The target is a DUF4440 domain-containing protein from the Terrabacteria group.

Target sequence: MGGMTGPDRPAAEAPVSDHDRELILGAATDYIESWLDGDAERMARCLHPDLVKRSVDLTDDGPVVDTISRDDMVDATRAGRGRRYERPYDVDLFDAYGDIATVRVWSSVYMDYLHVGRFGDTWRLVNVLWQRRPGR

Starting binder: SKEVEEKLAIADAAYKEKEDSIPPNLKPVQVAVIHDNDDYIEFEYLLLDKNGKRKYAIIRVPKEDGGKPEFTFEV

Predicted structure:
């Protein structure tokens, strides 16, 4: 007996089509591949103009939050800062409801939790909460 | 792995030898393996200032006996 218990699943009331699921996963794939490739135009296309990324990083004085704007992310991508990392990654759609979705991108150095939104006929990243994977 | 742990100790020693070349307001808070191939293991140190702004130091540790670590600091 491995079924979940709890309230009704909200996805049933606002279903997301197979085509939209492909677009959501495509946006997440564009995000990680553009970073690894240093492809600023591809990065810019998958990010909403108001995208904000936040990292939670541990320090000796406790956790700190850093904030990265959409333009900062595009600039870092253009500078090739992501090109030094190994390419294997996983993209997992955790849930999609109406015009929003949560996707996990798991790469060599990063754990990224993405919030993706529908804007017209496209899906773009709106938030990223991320952390460097701890030292090995 | 035991190999990563052994090379990390070498990377930490190399970091300490070079830490005077890093601005003193940046503190190392974690390290990650960013490459592990037949020739070397490469470690990336996350450095944060008091405001959480980030910089990186990279140390490449050769796998050959007696290989000299290479240090790079990202400005």
């Amino acid at each position: 007996m491995g079924g979940m218990t709890g309230p009704d699943r909200p996805a049933a009331e606002a279903p997301v089509s197979d085509h939209d699921r492909e677009l959501i996963l495509g946006a997440a794939t564009d995000y990680i591949e553009s970073w690894l490739d240093g492809d600023a135009e591809r990065m810019a296309r998958c990010l909403h103009p108001d995208l904000v990324k936040r990292s939670v990083d541990l320090t000796d004085d406790g956790p700190v939050v850093d904030t990265i704007s959409r333009d900062d992310m595009v600039d870092a991508t253009r500078a090739g800062r992501g090109r030094r990392y190994e390419r294997p990654y996983d993209v997992d759609l955790f849930d999609a409801y109406g015009d929003i979705a949560t996707v996990r991108v798991w790469s060599s150095v990063y754990m990224d939790y993405l919030h993706v939104g529908r804007f017209g006929d496209t899906w773009r990243l709106v938030n990223v909460l991320w952390q460097r994977r701890p030292g090995r | 792995s035991k190999e990563v742990e052994e090379k990390l100790a070498i990377a930490d020693a190399a970091y300490k030898e070079k830490e005077d070349s890093i601005p003193p307001n940046l503190k190392p808070v974690q390290v990650a393996v960013i490459h592990d191939n037949d020739d070397y293991i490469e470690f990336e140190y996350l450095l944060l200032d008091k405001n959480g702004k980030r910089k990186y130091a990279i140390i490449r540790v050769p796998k050959e006996d007696g290989g000299k670590p290479e240090f790079t600091f990202e400005v």

All structures and binding outcomes here are computed predictions, not measurements.

## Step 1: His35 and Ile58

Q: The binder's His35, in strand 1, hydrogen-bonds to the backbone of target Arg84, while Ile58, in strand 3, rests against that arginine. Is predicted binding better with methionine in place of His35 and tyrosine in place of Ile58?

A: Better, yes, and this becomes the running best. Met35 lies against target Glu86, and Tyr58 reaches target Arg81 as well as Arg84. Aromatic rings suit arginine's flat tip, but either edit could be responsible.

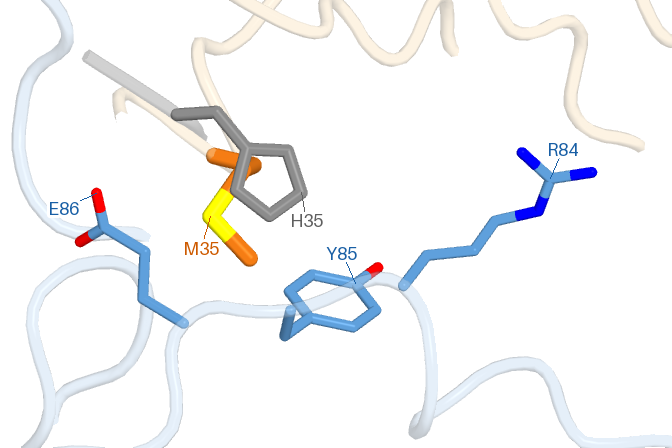
Methionine in place of His35, with the old side chain gray, the new one orange, and target Arg84, Tyr85 and Glu86 blue. Dashes in these pictures mark polar contacts in a single prediction; the text goes by what most predictions agree on, which may be fewer bonds.

## Step 2: Asp36 and Glu42

Q: The binder's Asp36 makes a backbone hydrogen bond to target Glu86, and Glu42, in strand 2, pairs with target Arg84. True or false: glutamine in place of Asp36 with asparagine in place of Glu42 weakens predicted binding.

A: True, so both are dropped. Gln36 keeps the backbone bond, but neutral Asn42 cannot form the salt bridge, the likelier cause.

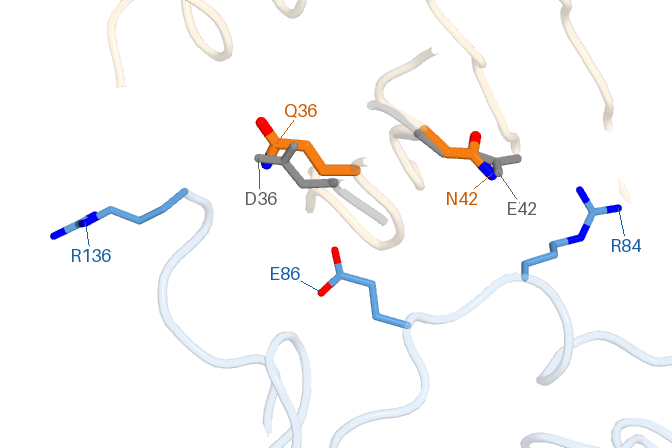
Gln36 and Asn42 replacing aspartate and glutamate, with target Arg84, Glu86 and Arg136.

## Step 3: Ser1

Q: The binder's first residue has no lasting target contact. Predicted gain, loss or no change from threonine in place of Ser1?

A: No change to speak of, and serine stays. Threonine also remains unengaged.

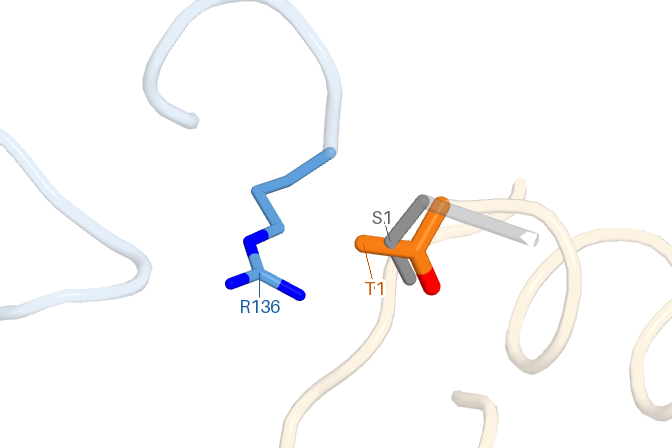
Threonine in place of Ser1, with target Arg136.

## Step 4: Tyr58

Q: The binder's Tyr58 leans on target Arg81 and Arg84. Is predicted binding better with proline in its place, or not?

A: Not. It's worse, so tyrosine stays. Pro58 only grazes Arg84. Proline offers less surface and lacks the backbone NH used in strand pairing, and both may matter.

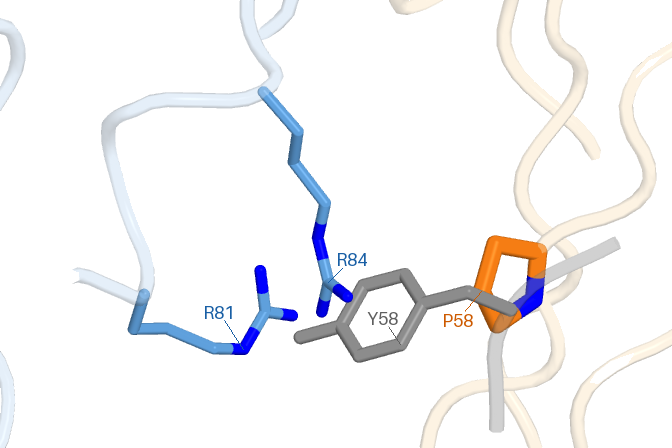
Proline in place of Tyr58, with target Arg81 and Arg84.

## Step 5: Asp36, Tyr56 and Arg60

Q: The binder's Asp36 bonds to target Glu86. In strand 3, Tyr56 touches target Arg81, and Arg60 sits near the like-charged target Arg84. True or false: serine, tryptophan and lysine in their respective places loosen predicted binding.

A: True, and none is kept. Ser36 and Trp56 preserve the old contacts, while Lys60 leaves the interface. The binder's Tyr58 loses Arg81, perhaps crowded by tryptophan, though no edit is isolated.

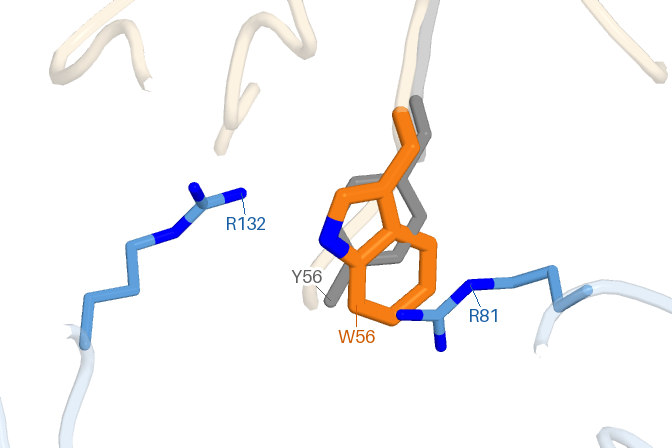
Tryptophan in place of Tyr56, with target Arg81 and Arg132.

## Step 6: Arg54, Arg60 and Glu74

Q: The binder's Arg54, in strand 3, bridges target Asp57 and Asp66. Arg60 lies near target Arg84, and Glu74, in strand 4, skims target Arg81. Predicted gain, loss or no change from lysine, isoleucine and alanine in their respective places?

A: A large loss, and all are discarded. The binder can no longer be placed reliably, so its contacts cannot be read. Lysine may span two carboxylates less well than arginine, but the other edits could contribute.

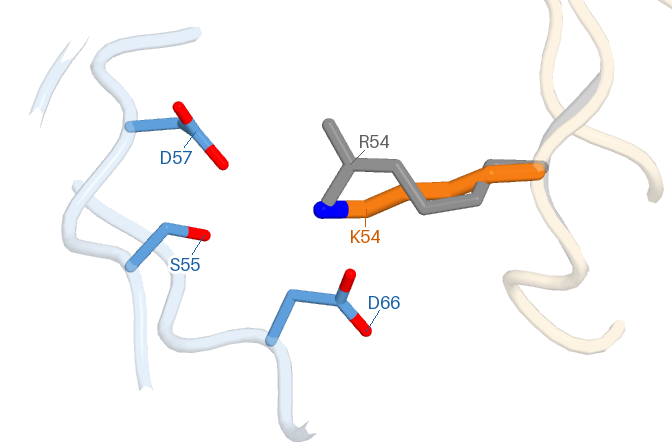
Lysine in place of Arg54, laid onto the earlier design's pose, with target Ser55, Asp57 and Asp66.

## Step 7: Gln30, Asp36 and Leu48

Q: The binder's Gln30, in strand 1, hydrogen-bonds to target Arg132, and Asp36 to target Glu86. Leu48, in strand 2, has no consistent partner. Is predicted binding better with serine, asparagine and histidine in their respective places?

A: Better, yes, and all carry forward. Ser30 bonds to Arg132 through both backbone and side chain, and Asn36 holds Glu86. His48 hydrogen-bonds to target Asp57 and nestles against target Val64. A polar ring plausibly suits that mixed patch, though credit cannot be divided.

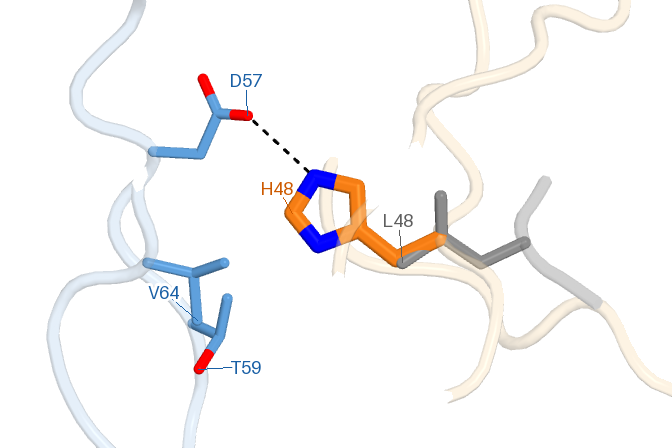
Histidine in place of Leu48, with target Asp57, Thr59 and Val64.

## Step 8: Lys53

Q: The binder's Lys53, in strand 3, pairs with target Asp66 and bonds to the backbone of target Thr67. True or false: tyrosine in its place is predicted to bind less tightly.

A: True, so lysine stays. Tyr53 keeps neither contact, probably because these partners favor a flexible, positive side chain.

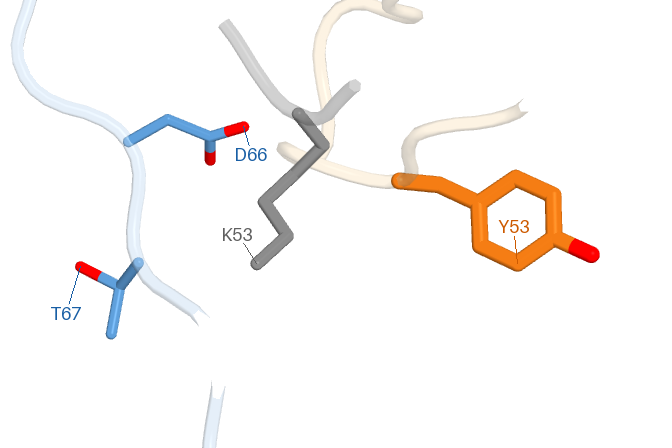
Tyrosine in place of Lys53, with target Asp66 and Thr67.

## Step 9: Glu44 and Arg54

Q: The binder's Glu44, in strand 2, engages target Tyr85 and Arg132, while Arg54 engages target Ser55, Asp57, Asp66 and Trp130. Predicted gain, loss or no change from methionine in place of Glu44 and alanine in place of Arg54?

A: A large loss, and neither is kept. The binder shifts, Met44 makes only glancing contacts, and Ala54 retains just a backbone bond to Asp66. Removing salt bridges at both positions likely unseats it.

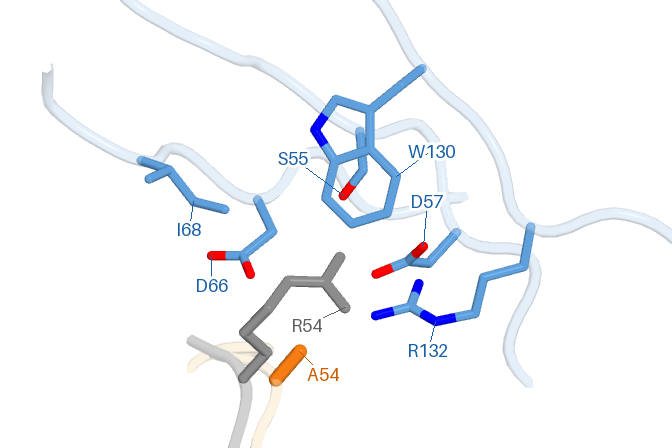
Alanine in place of Arg54, with target Ser55, Asp57, Asp66, Ile68, Trp130 and Arg132.

## Step 10: Met35 and His48

Q: The binder's Met35 touches target Glu86, and His48 touches target Asp57 and Val64. Is predicted binding better with glycine in place of Met35 and leucine in place of His48?

A: No, it's far worse, and both are dropped. Gly35 has no side chain to pack, and Leu48's side chain cannot hydrogen-bond to Asp57. Either loss may contribute.

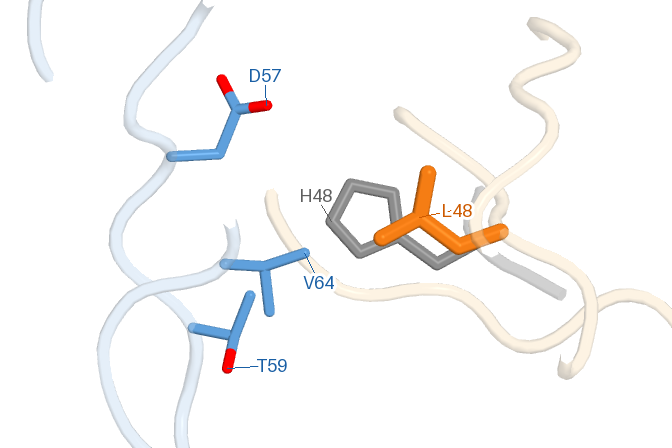
Leucine in place of His48, with target Asp57, Thr59 and Val64.

## Step 11: Ala32

Q: The binder's Ala32, in strand 1, brushes target Arg132. True or false: valine in its place weakens predicted binding.

A: False; it is roughly equal, and alanine stays. Val32 meets Arg132 more fully, but the extra contact apparently adds little.

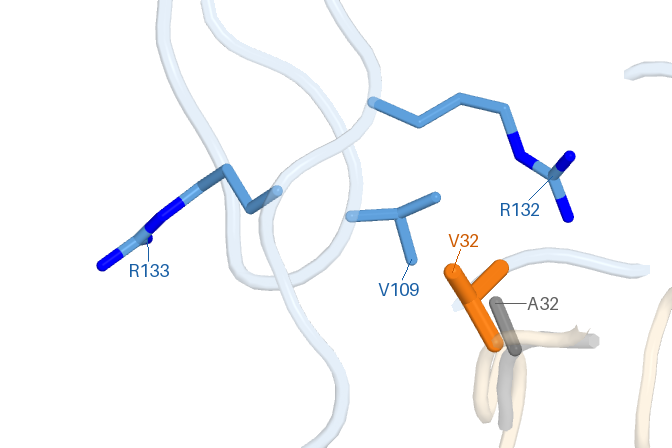
Valine in place of Ala32, with target Val109, Arg132 and Arg133.

## Step 12: Val29

Q: The binder's Val29, in strand 1, rests on target Thr59. Predicted gain, loss or no change from threonine in its place?

A: Gain, giving a new running best. Thr29 keeps that contact, and the binder's His48 now reaches Thr59 too. A hydroxyl may suit this polar loop, but some bonds disappear elsewhere, so the contacts explain the gain only partly.

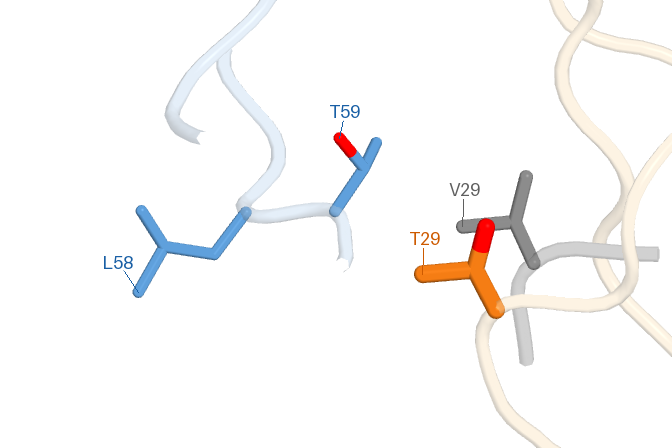
Threonine in place of Val29, with target Leu58 and Thr59.

## Step 13: Met35

Q: The binder's Met35 lies against target Glu86. Is predicted binding better with arginine in its place, or not?

A: Not. It's far worse, and methionine stays. Arg35 still touches Glu86 and bonds to the backbones of target Arg84 and Tyr85, but the binder's Ile34 loses its backbone pairing with Glu86. That disruption, or added positive charge near target arginines, may outweigh the new bonds.

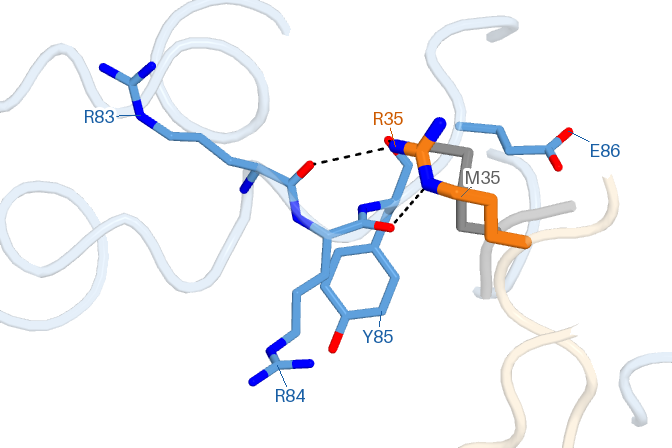
Arginine in place of Met35, with target Arg83, Arg84, Tyr85 and Glu86.

## Step 14: Thr29, His48 and Tyr58

Q: The binder's Thr29 touches target Thr59, His48 touches target Asp57, Thr59 and Val64, and Tyr58 touches target Arg84. True or false: valine, leucine and proline in their respective places weaken predicted binding.

A: True, by a wide margin, and none is kept. All three positions fade to faint contact, and the binder's Ser30 releases target Arg132. Steps 4 and 12 suggest that proline and valine both contribute.

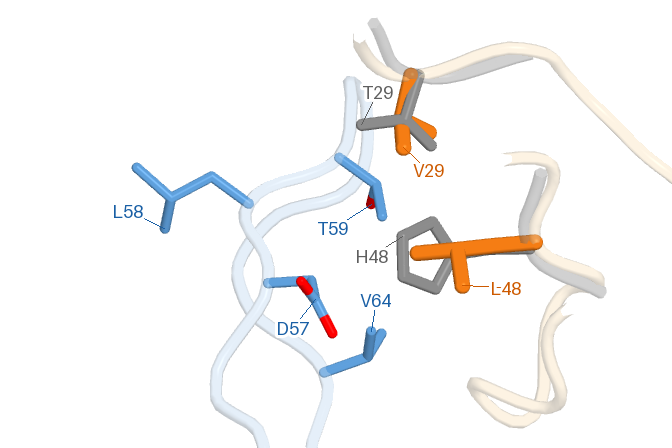
Leu48 and Val29 replacing histidine and threonine, with target Asp57, Leu58, Thr59 and Val64.

## Step 15: Ile34

Q: The binder's Ile34, in strand 1, contacts target Arg84, Tyr85 and Val109 and pairs with the backbone of target Glu86. Predicted gain, loss or no change from valine in its place?

A: Essentially no change, and isoleucine stays. Val34 keeps everything except Arg84, suggesting that either branched hydrophobic side chain suffices.

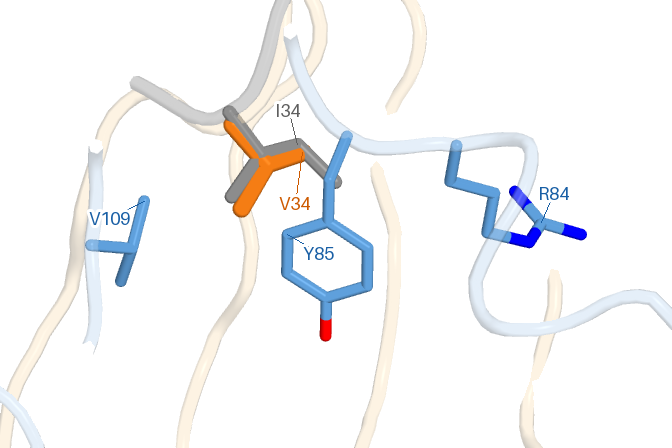
Valine in place of Ile34, with target Arg84, Tyr85 and Val109.

## Step 16: Lys55

Q: The binder's Lys55, in strand 3, makes no persistent target contact. Is predicted binding better with alanine in its place, or not?

A: Better, yes, and this becomes the running best. Ala55 is also out of contact, but the binder's Arg54, Tyr58 and Thr72 gain hydrogen bonds to target Tyr110, Tyr85 and Arg84, respectively. The effect seems indirect.

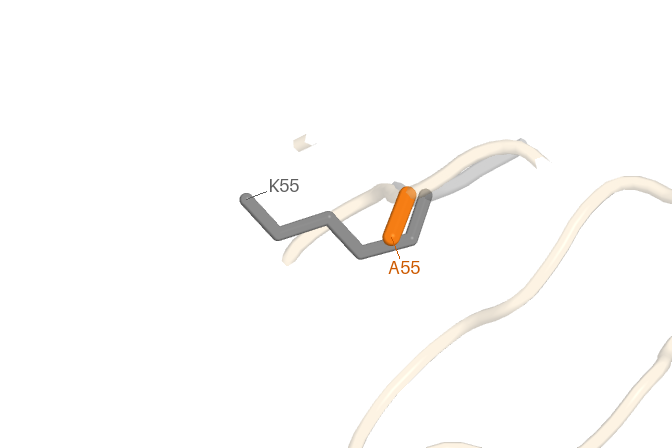
Alanine in place of Lys55, with no target residue close enough to draw.

## Step 17: Lys53

Q: The binder's Lys53 forms a salt bridge with target Asp66. True or false: isoleucine in its place is predicted to bind less tightly.

A: True, so lysine stays. Ile53 scarcely reaches Asp66. As with tyrosine, losing the charge is the likely reason.

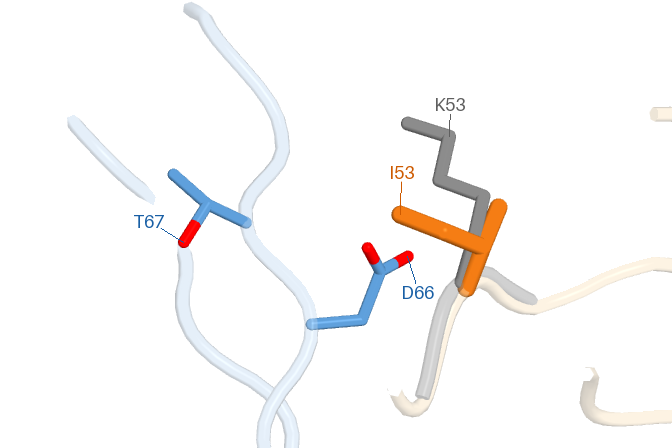
Isoleucine in place of Lys53, with target Asp66 and Thr67.

## What this target wants

The best design comes from step 16 and is predicted to bind far better than the start. It carries Thr29, Ser30, Met35, Asn36, His48, Ala55 and Tyr58.

Final binder: SKEVEEKLAIADAAYKEKEDSIPPNLKPTSVAVIMNNDDYIEFEYLLHDKNGKRAYAYIRVPKEDGGKPEFTFEV

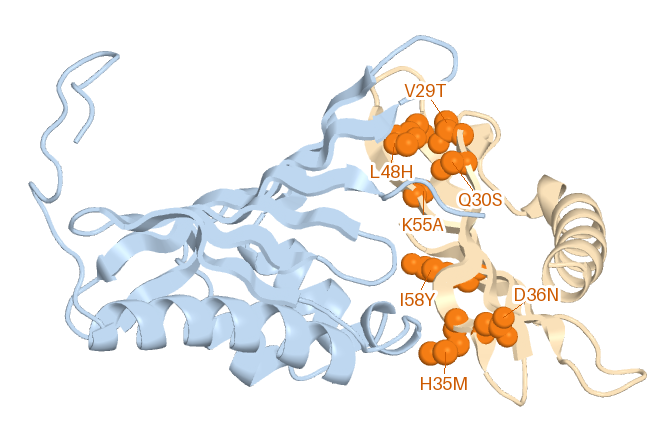
The whole final complex, with the target pale blue, the binder pale orange, and side chains that differ from the start as orange spheres.

The predictions favor matched charges: binder Lys53 and Arg54 facing target Asp66 and Asp57, and binder Glu42, Glu44 and Glu74 facing target Arg81, Arg84 and Arg132. Of these, only Lys53 is tested alone.

They also favor polar Thr29 and His48 on the binder near target Thr59 and Asp57, small Ser30 at target Arg132, and aromatic Tyr58 against target Arg84. Beside target Tyr85 and Glu86, they favor isoleucine or valine at binder position 34, with its backbone pairing intact, and neutral methionine at 35. Away from the interface, alanine is preferred to lysine at 55.

The predictions argue against proline at 58, arginine at 35, uncharged residues at 53, and edit combinations that strip salt bridges or remove His48. Extra contacts alone do not ensure better predicted binding.